Engineer: A histidine sits in a loop at the binding site of our target, a bacterial XRE family transcriptional regulator.

The target sequence is: MHVEKGSSNAYADLDTPDADAMQRKAMLVMRIIDVISAKALGLAQASALMEIEASCLEAWLRGHFRDTDETVLHACLHLLEIQRH

The starting 94-residue minibinder is: PPPDVKIIIEFEEKSDLPREEMAELLLEFAREIFELVERGEGTISGKVPLSYLDEVQELMLKLFRDSDVEITFYTPEGRVIRYRKEDFRPLFEQ

Backbone model:
């Protein structure tokens, strides 16, 4: 049995389309989660600051961000980071 | 030496379960993984449809950021891919 060494991008390792873009989105979402946690924000509070539906943020937490434009994720992170807390 | 916590993900091409049931099973699998991480040793295996790769990647990022684990993928085509924290370290250092 041959065991391949994984890379830093599992999307690329599995030959999925848009692997680089998906990896960037996953990292942005993880950064968003980290900022939410660091600021001790609840789901409703965070989604309001990011100007998105709470259900949308909840979906991202479950890994559902493939259809979200990368520019939206960048904007959400920026909105969280400019808030004084 | 390999990490004491080992996670095996057996990818399937399709799920026989309704989406909501599969999502609940994946949440339970993730919960069990984090409990295993807390214990500090052991091996867990789960079957995951390829359509849930986005959920798996998010889980991997969280695990490799916070824990020293080994994750192994088994694909429907018969590939075996092994991941360690060192593979993901460049993502977290910049």
């Amino acid at each position: 049995m041959h065991v391949e060494k994984g890379s830093s991008n599992a999307y690329a390792d599995l030959d999925t389309p848009d692997a680089d873009a998906m990896q960037r989105k996953a990292m942005l979402v993880m950064r968003i989660i980290d900022v939410i946690s660091a600021k001790a924000l609840g789901l409703a509070q965070a989604s309001a600051l990011m100007e998105i539906e709470a259900s949308c943020l909840e979906a991202w937490l479950r890994g559902h961000f493939r259809d979200t434009d990368e520019t939206v994720l960048h904007a959400c992170l920026h909105l969280l980071e400019i808030q004084r807390h | 030496p390999p990490p004491d916590v080992k996670i095996i993900i057996e990818f399937e091409e399709k799920s026989d379960l309704p989406r909501e049931e599969m999502a609940e099973l994946l949440l339970e699998f993730a919960r069990e993984i984090f409990e295993l991480v807390e214990r500090g040793e052991g091996t867990i295996s789960g079957k995951v449809p390829l359509s849930y790769l986005d959920e798996v990647q998010e889980l991997m990022l969280k695990l490799f950021r916070d824990s020293d684990v080994e994750i192994t993928f088994y694909t429907p085509e018969g590939r075996v891919i092994r991941y360690r924290k060192e593979d993901f370290r460049p993502l977290f250092e910049q």

How do they meet?

Analyst: Every structure and binding effect here is computed by a predictive model, not measured. The binder's second helix lies against the target's helices and the loop carrying that histidine, His64. Its fourth strand pairs with the target's N-terminal segment, and its third helix reaches target Lys5, Ser8, Met27 and Met30.

Engineer: Should I expect changing binder Glu55 to Gln, Arg79 to Asn and Asp87 to Thr to boost binding?

Analyst: No, expect a steep decline. Originally, Glu55 hydrogen-bonds to target His64, Arg79 forms salt bridges with target Glu4 and Asp15, and Asp87 pairs with target Lys5. The mutant neutralizes all three and cannot be placed reliably, so the blame is hard to divide.

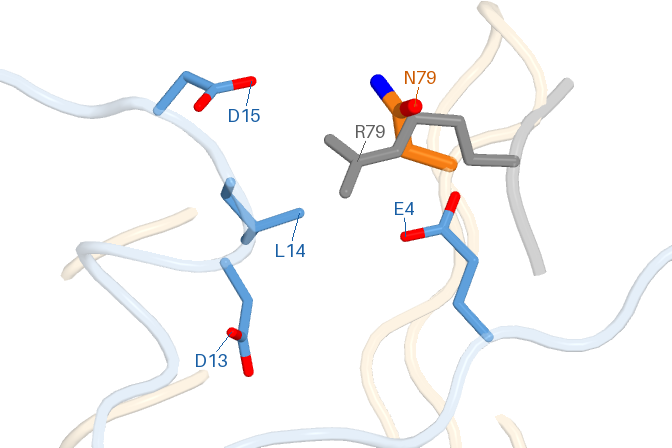
Arg79 to Asn, overlaid on the earlier pose, with the old side chain gray, the new one orange and target Glu4, Asp13 and Asp15 blue. These views use one predicted model apiece and draw its polar contacts as dashes; the text goes by what most predictions agree on, which may be fewer bonds.

Engineer: Is Arg79 to Ser with Glu86 to Gln likely to gain or lose affinity?

Analyst: Likely to lose a great deal, again with no dependable binding arrangement. Glu86, in the third helix, only grazes target Lys5, so I suspect the removal of the fourth strand's Arg79 from its acidic partners matters more.

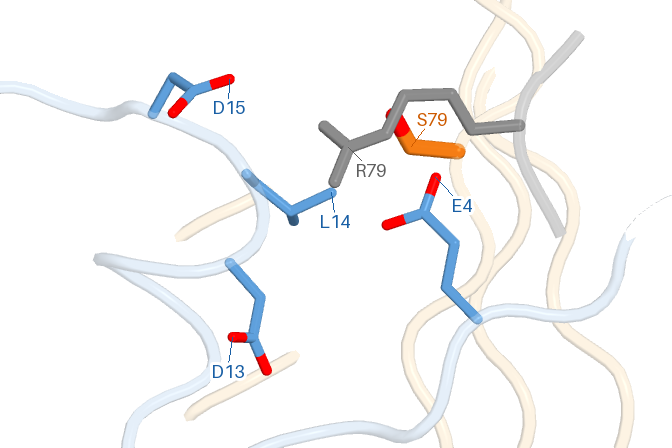
Arg79 to Ser, overlaid on the earlier pose, near target Glu4, Asp13 and Asp15.

Engineer: What do Tyr74 to Phe, Arg79 to Asn and Glu86 to Arg do to affinity?

Analyst: They sharply reduce predicted affinity, and the binder's placement is uncertain. Tyr74, in the third strand, has no consistent target contact to lose. These mutants all shorten residue 79, which is suggestive, but none changes it alone.

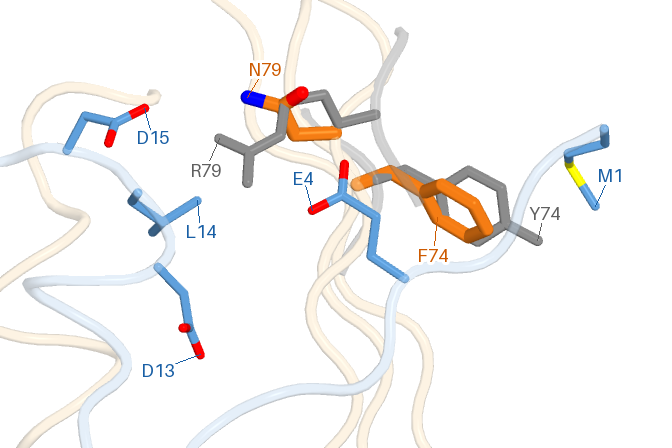
Arg79 to Asn and Tyr74 to Phe, overlaid on the earlier pose, near target Met1, Glu4 and Asp15.

Engineer: Should I expect a boost from Asp54 to Tyr?

Analyst: No, expect a decline. This second-helix aspartate hydrogen-bonds to target Tyr11 and pairs with target Arg66. Tyrosine rests against both, plus target Met22 and Gly63, but that packing apparently cannot replace the polar bonds. Binder Leu61 also loses touch with target Ala26.

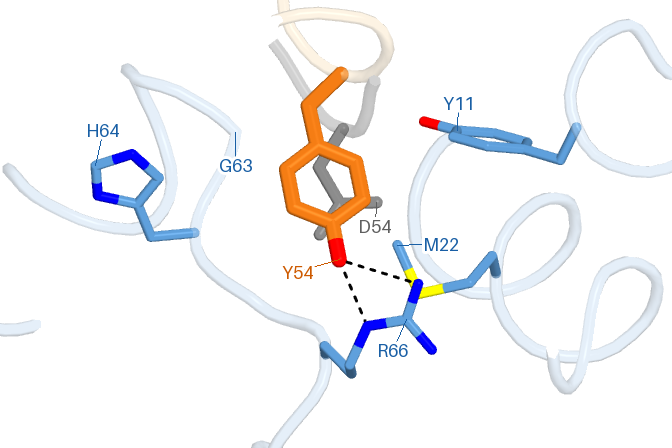
Asp54 to Tyr among target Tyr11, Met22, Gly63 and Arg66.

Engineer: Assess whether Arg82 to Lys gains or loses affinity.

Analyst: Likely neither. Either residue lies against target Val3 and bonds, backbone to backbone, with target Glu4 and Gly6. Such strand pairing uses main-chain atoms, which probably explains the tolerance.

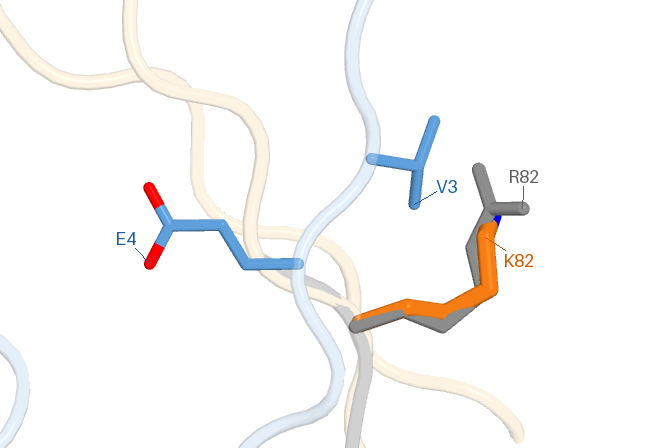
Arg82 to Lys beside target Val3 and Glu4.

Engineer: What does Glu58 to Val with Lys62 to Arg do?

Analyst: It raises predicted affinity, and both second-helix substitutions carry forward in the best design so far. Glu58 lies against target Gly63, whereas valine meets target Phe65, plausibly a better match for a nonpolar side chain. Binder residue 62 only brushes target Met30 either way, though its share cannot be separated.

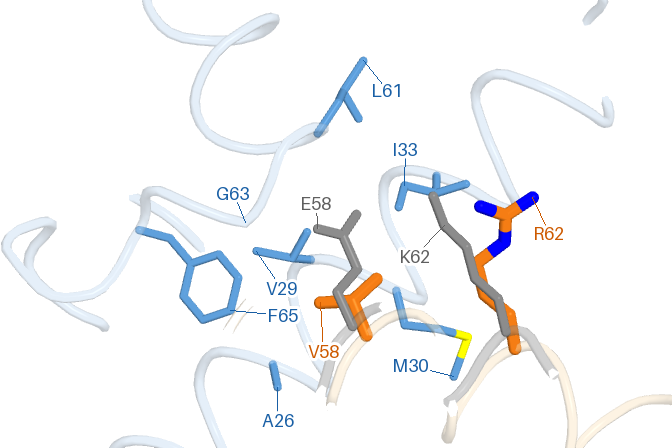
Glu58 to Val and Lys62 to Arg near target Met30, Gly63 and Phe65.

Engineer: Should Ile81 to Ser boost binding on that background?

Analyst: No, expect a decline. This fourth-strand isoleucine rests against target Glu4, which serine scarcely reaches. Even glutamate has a hydrocarbon stretch that a bulky neighbor can cover.

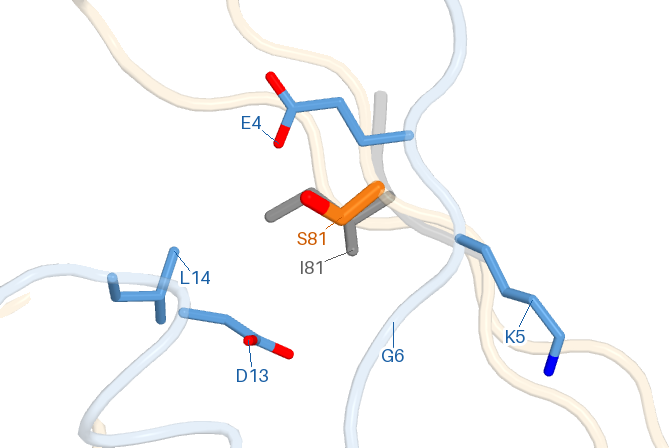
Ile81 to Ser near target Glu4, Lys5 and Gly6.

Engineer: Assess the mutant with Phe11 to Ile, Tyr83 to Glu and Phe88 to Asp.

Analyst: It is likely to lose much of its affinity. Residue 11 still meets target Leu14, but Tyr83's contacts with target Gly6 and Asp13 vanish, as does Phe88's with target Ser8. Binder Arg79 also loses its bonds to target Glu4 and Asp13. Replacing rings with carboxylates near an acidic patch may both remove packing and add repulsion.

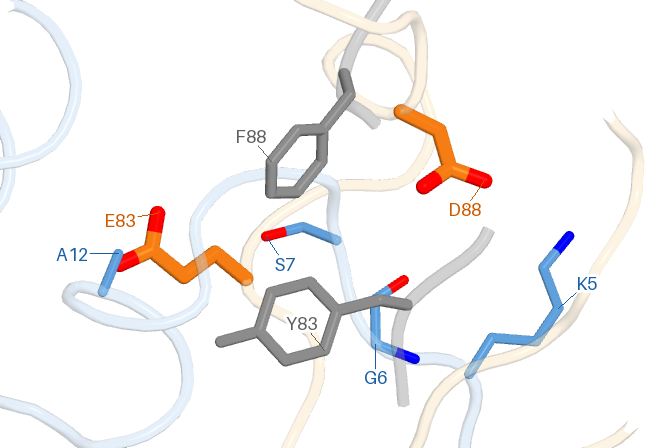
Tyr83 to Glu and Phe88 to Asp, with the old binder overlaid on the new pose, near target Lys5, Gly6 and Ser7.

Engineer: What does Ile81 to Ala do to affinity?

Analyst: It is predicted to reduce it. Alanine hardly reaches target Glu4, and binder Phe11 and Arg65 lose target Leu14 and Met30, respectively. Since alanine and serine both fall short, lost bulk seems a likelier cause than polarity.

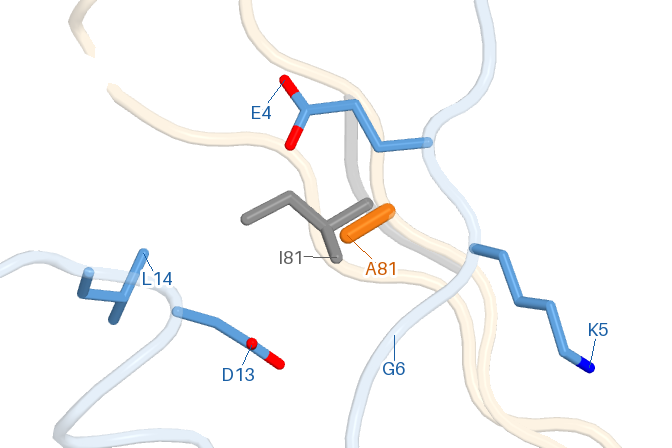
Ile81 to Ala near target Glu4, Asp13 and Leu14.

Engineer: Should I expect Glu20 to Asp to boost binding?

Analyst: No, expect no change. Neither side chain consistently reaches the target from this first-helix position.

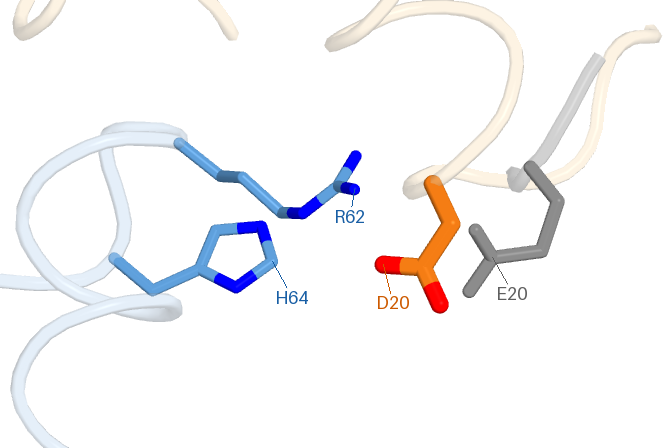
Glu20 to Asp with target Arg62 and His64.

Engineer: Is Phe88 to Leu likely to gain or lose?

Analyst: Affinity probably holds. The ring lies against target Ser8, while leucine only skims target Ser7 and Ser8, so this third-helix position seems not to require an aromatic residue.

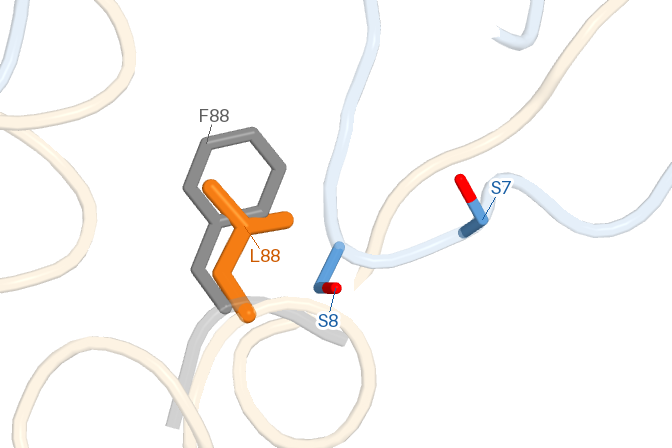
Phe88 to Leu beside target Ser7 and Ser8.

Engineer: What does Ala23 to Asp do?

Analyst: It greatly raises predicted affinity and carries forward in the best design so far. Alanine makes no lasting contact, but aspartate hydrogen-bonds to target His64, and binder Glu24 gains a salt bridge to target Arg62. The added acid appears to attach the first helix to this basic stretch.

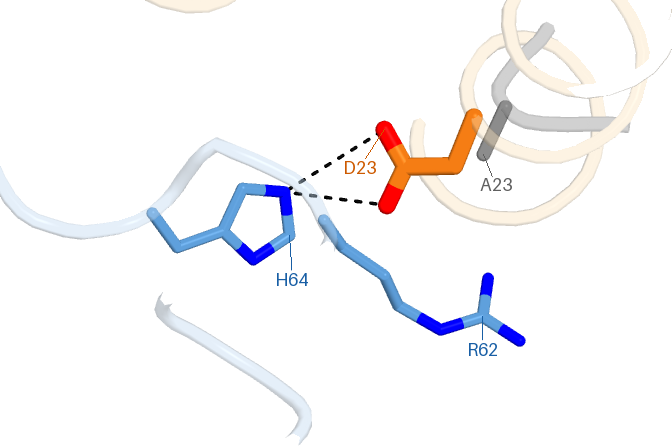
Ala23 to Asp beside target Arg62 and His64.

Engineer: Should I expect a boost from binder Leu61 to Lys with Leu91 to Lys?

Analyst: No, expect a large decline. Lys61 keeps leucine's contacts with target Ala26, Met27 and Met30 and adds a hydrogen bond to target Gln23, but burying a charge on that nonpolar surface is probably costly. Lys91 loses leucine's contacts with target Ser8 and Met27, so either substitution could be responsible.

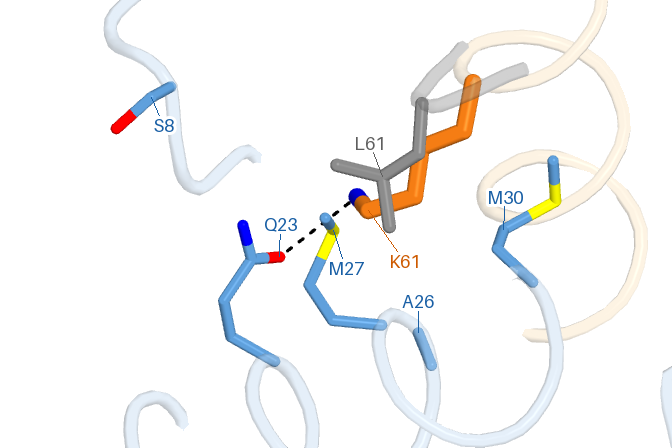
Leu61 to Lys among target Gln23, Ala26, Met27 and Met30.

Engineer: Assess binder Glu55 to Phe, Arg62 to Gln and Pro90 to His together.

Analyst: Likely to gain affinity, and all three join the best design so far. Phe55 extends glutamate's contact with target Gly63 to target Arg62. His90 hydrogen-bonds to target Ser8, where proline has no regular partner, while Gln62 eases away from target Ile33. Binder Asp23 and Tyr52 also settle against target His64. No single substitution can take the credit.

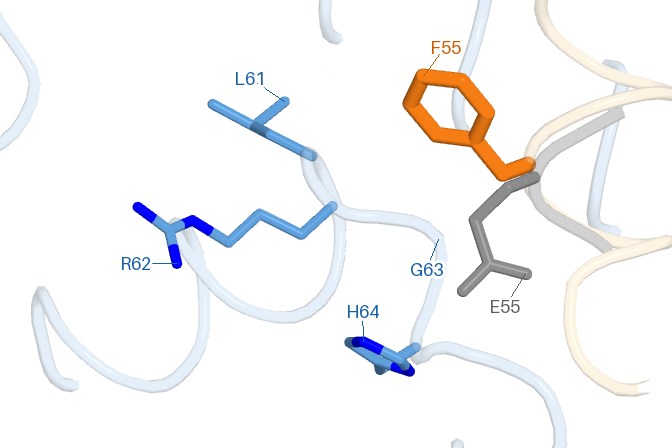
Glu55 to Phe beside target Arg62, Gly63 and His64.

Engineer: What do Tyr52 to Leu and Gln62 to Ile do?

Analyst: They leave predicted affinity about the same. Leucine largely gives up the loop tyrosine's contact with target His64, while isoleucine sits more firmly against target Met30. Binder Asp54 trades its salt bridge with target Arg66 for a bond to that residue's backbone. Gains and losses may cancel.

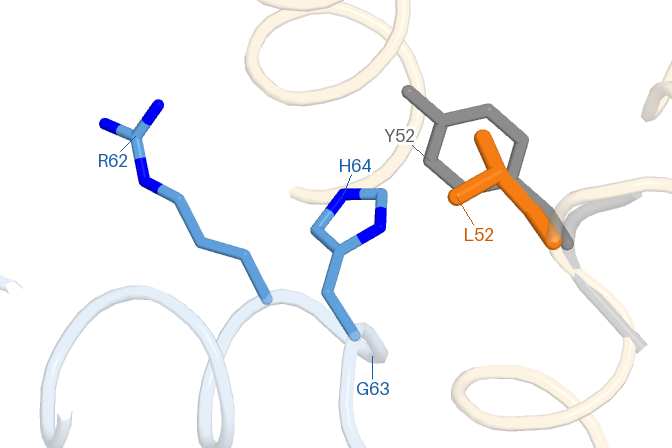
Tyr52 to Leu near target Arg62, Gly63 and His64.

Engineer: Should Arg19 to Gln boost binding?

Analyst: No, expect no change. This first-helix arginine both touches and hydrogen-bonds to target His64. Glutamine keeps only the packing, suggesting the bond is dispensable.

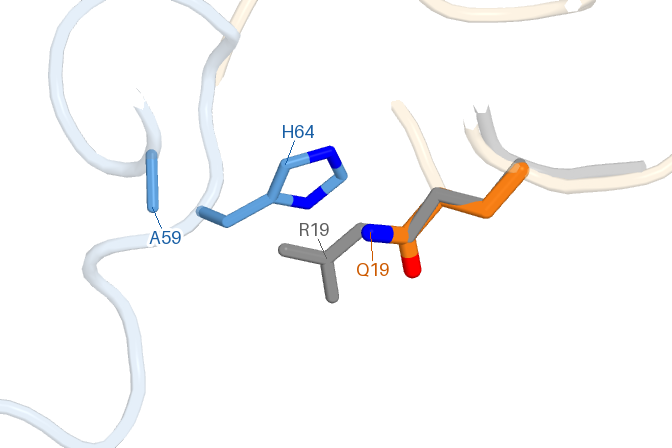
Arg19 to Gln near target Ala59 and His64.

Engineer: Is Tyr74 to Asn with Arg79 to His likely to gain or lose affinity?

Analyst: Likely neither. Residue 74 stays out of the interface. His79 hydrogen-bonds to target Glu4 but gives up arginine's salt bridges and its bond to the backbone of target Asp13. Arginine thus appears replaceable here, whether because histidine keeps a foothold or because the interface gained elsewhere compensates.

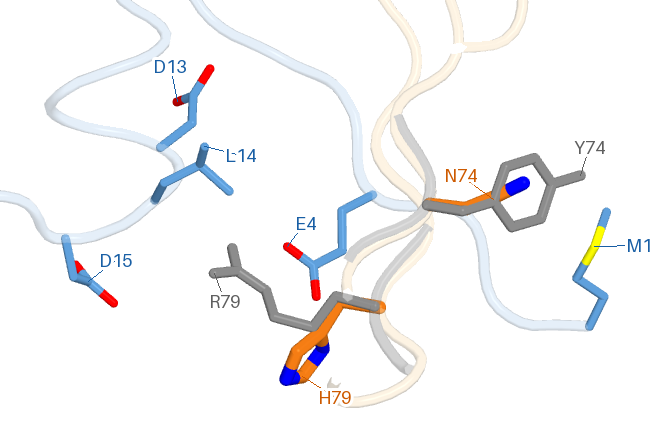
Arg79 to His and Tyr74 to Asn near target Met1, Glu4 and Asp15.

Engineer: What does Arg19 to Glu do to affinity?

Analyst: It is predicted to leave it alone. Glutamate also stays against target His64 without the hydrogen bond, so charge seems unimportant at this position.

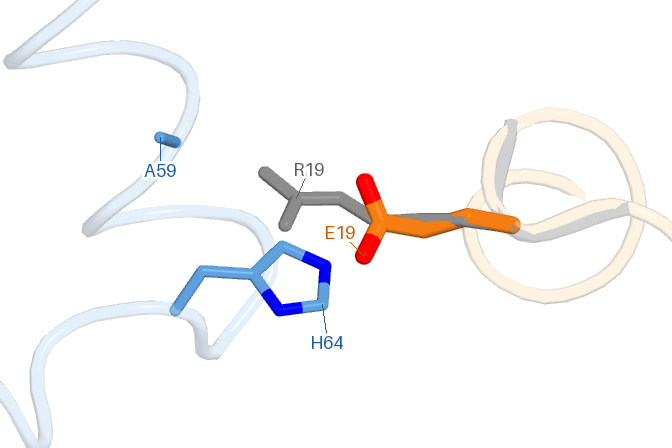
Arg19 to Glu near target Ala59 and His64.

Engineer: Should I expect Val58 to Ile, Phe88 to Trp and Phe92 to Arg to boost binding?

Analyst: No, expect a decline. Ile58 keeps valine's contacts with target Ala26, Val29, Met30 and Phe65, and Trp88 adds a bond to the backbone of target Ser7. Arg92, however, loses the ring's hold on target Met27 and Met30. That is my main suspect, though binder Gln57 also loses hydrogen bonds to the target backbone.

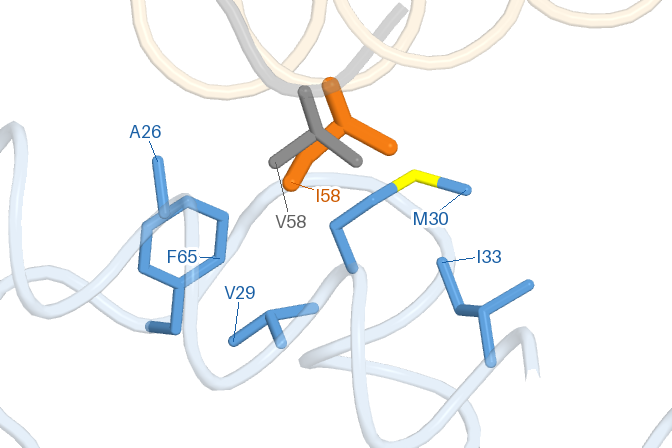
Val58 to Ile among target Ala26, Val29, Met30 and Phe65.

Engineer: Which design is best overall?

Analyst: The one carrying Ala23 to Asp, Glu55 to Phe, Glu58 to Val, Lys62 to Gln and Pro90 to His. It is predicted to bind far better than the start, with a confidently modelled interface.

Its sequence is: PPPDVKIIIEFEEKSDLPREEMDELLLEFAREIFELVERGEGTISGKVPLSYLDFVQVLMLQLFRDSDVEITFYTPEGRVIRYRKEDFRHLFEQ

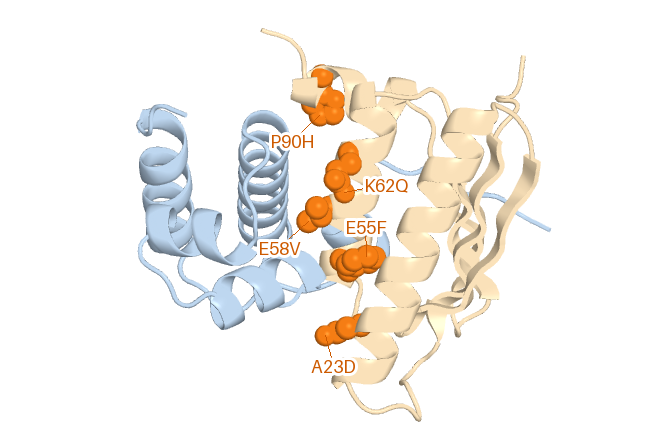
The final complex, with the target pale blue, the binder pale orange and side chains differing from the start as orange spheres.

Engineer: What does this target want from a binder?

Analyst: Around target Arg62 and His64, the predictions favor acidic partners, with binder Asp23 giving the clearest single gain. Nearby, they favor binder Asp54 facing target Tyr11 and Arg66. Over the nonpolar surface around target Met27, Met30 and Phe65, they favor hydrophobic side chains at binder positions 58, 61 and 92, though that evidence comes from combined substitutions, as does the support for Phe55 and His90.

Along the target's N-terminal segment, they favor a paired binder strand with bulk at 81, probably tyrosine at 83, and a hydrogen-bond donor at 79 that reaches target Glu4, such as arginine or, in the final background, histidine. They disfavor shrinking binder Ile81, trading Asp54's polar bonds for bulk, and putting charges where the binder's leucines and aromatic rings cover the target.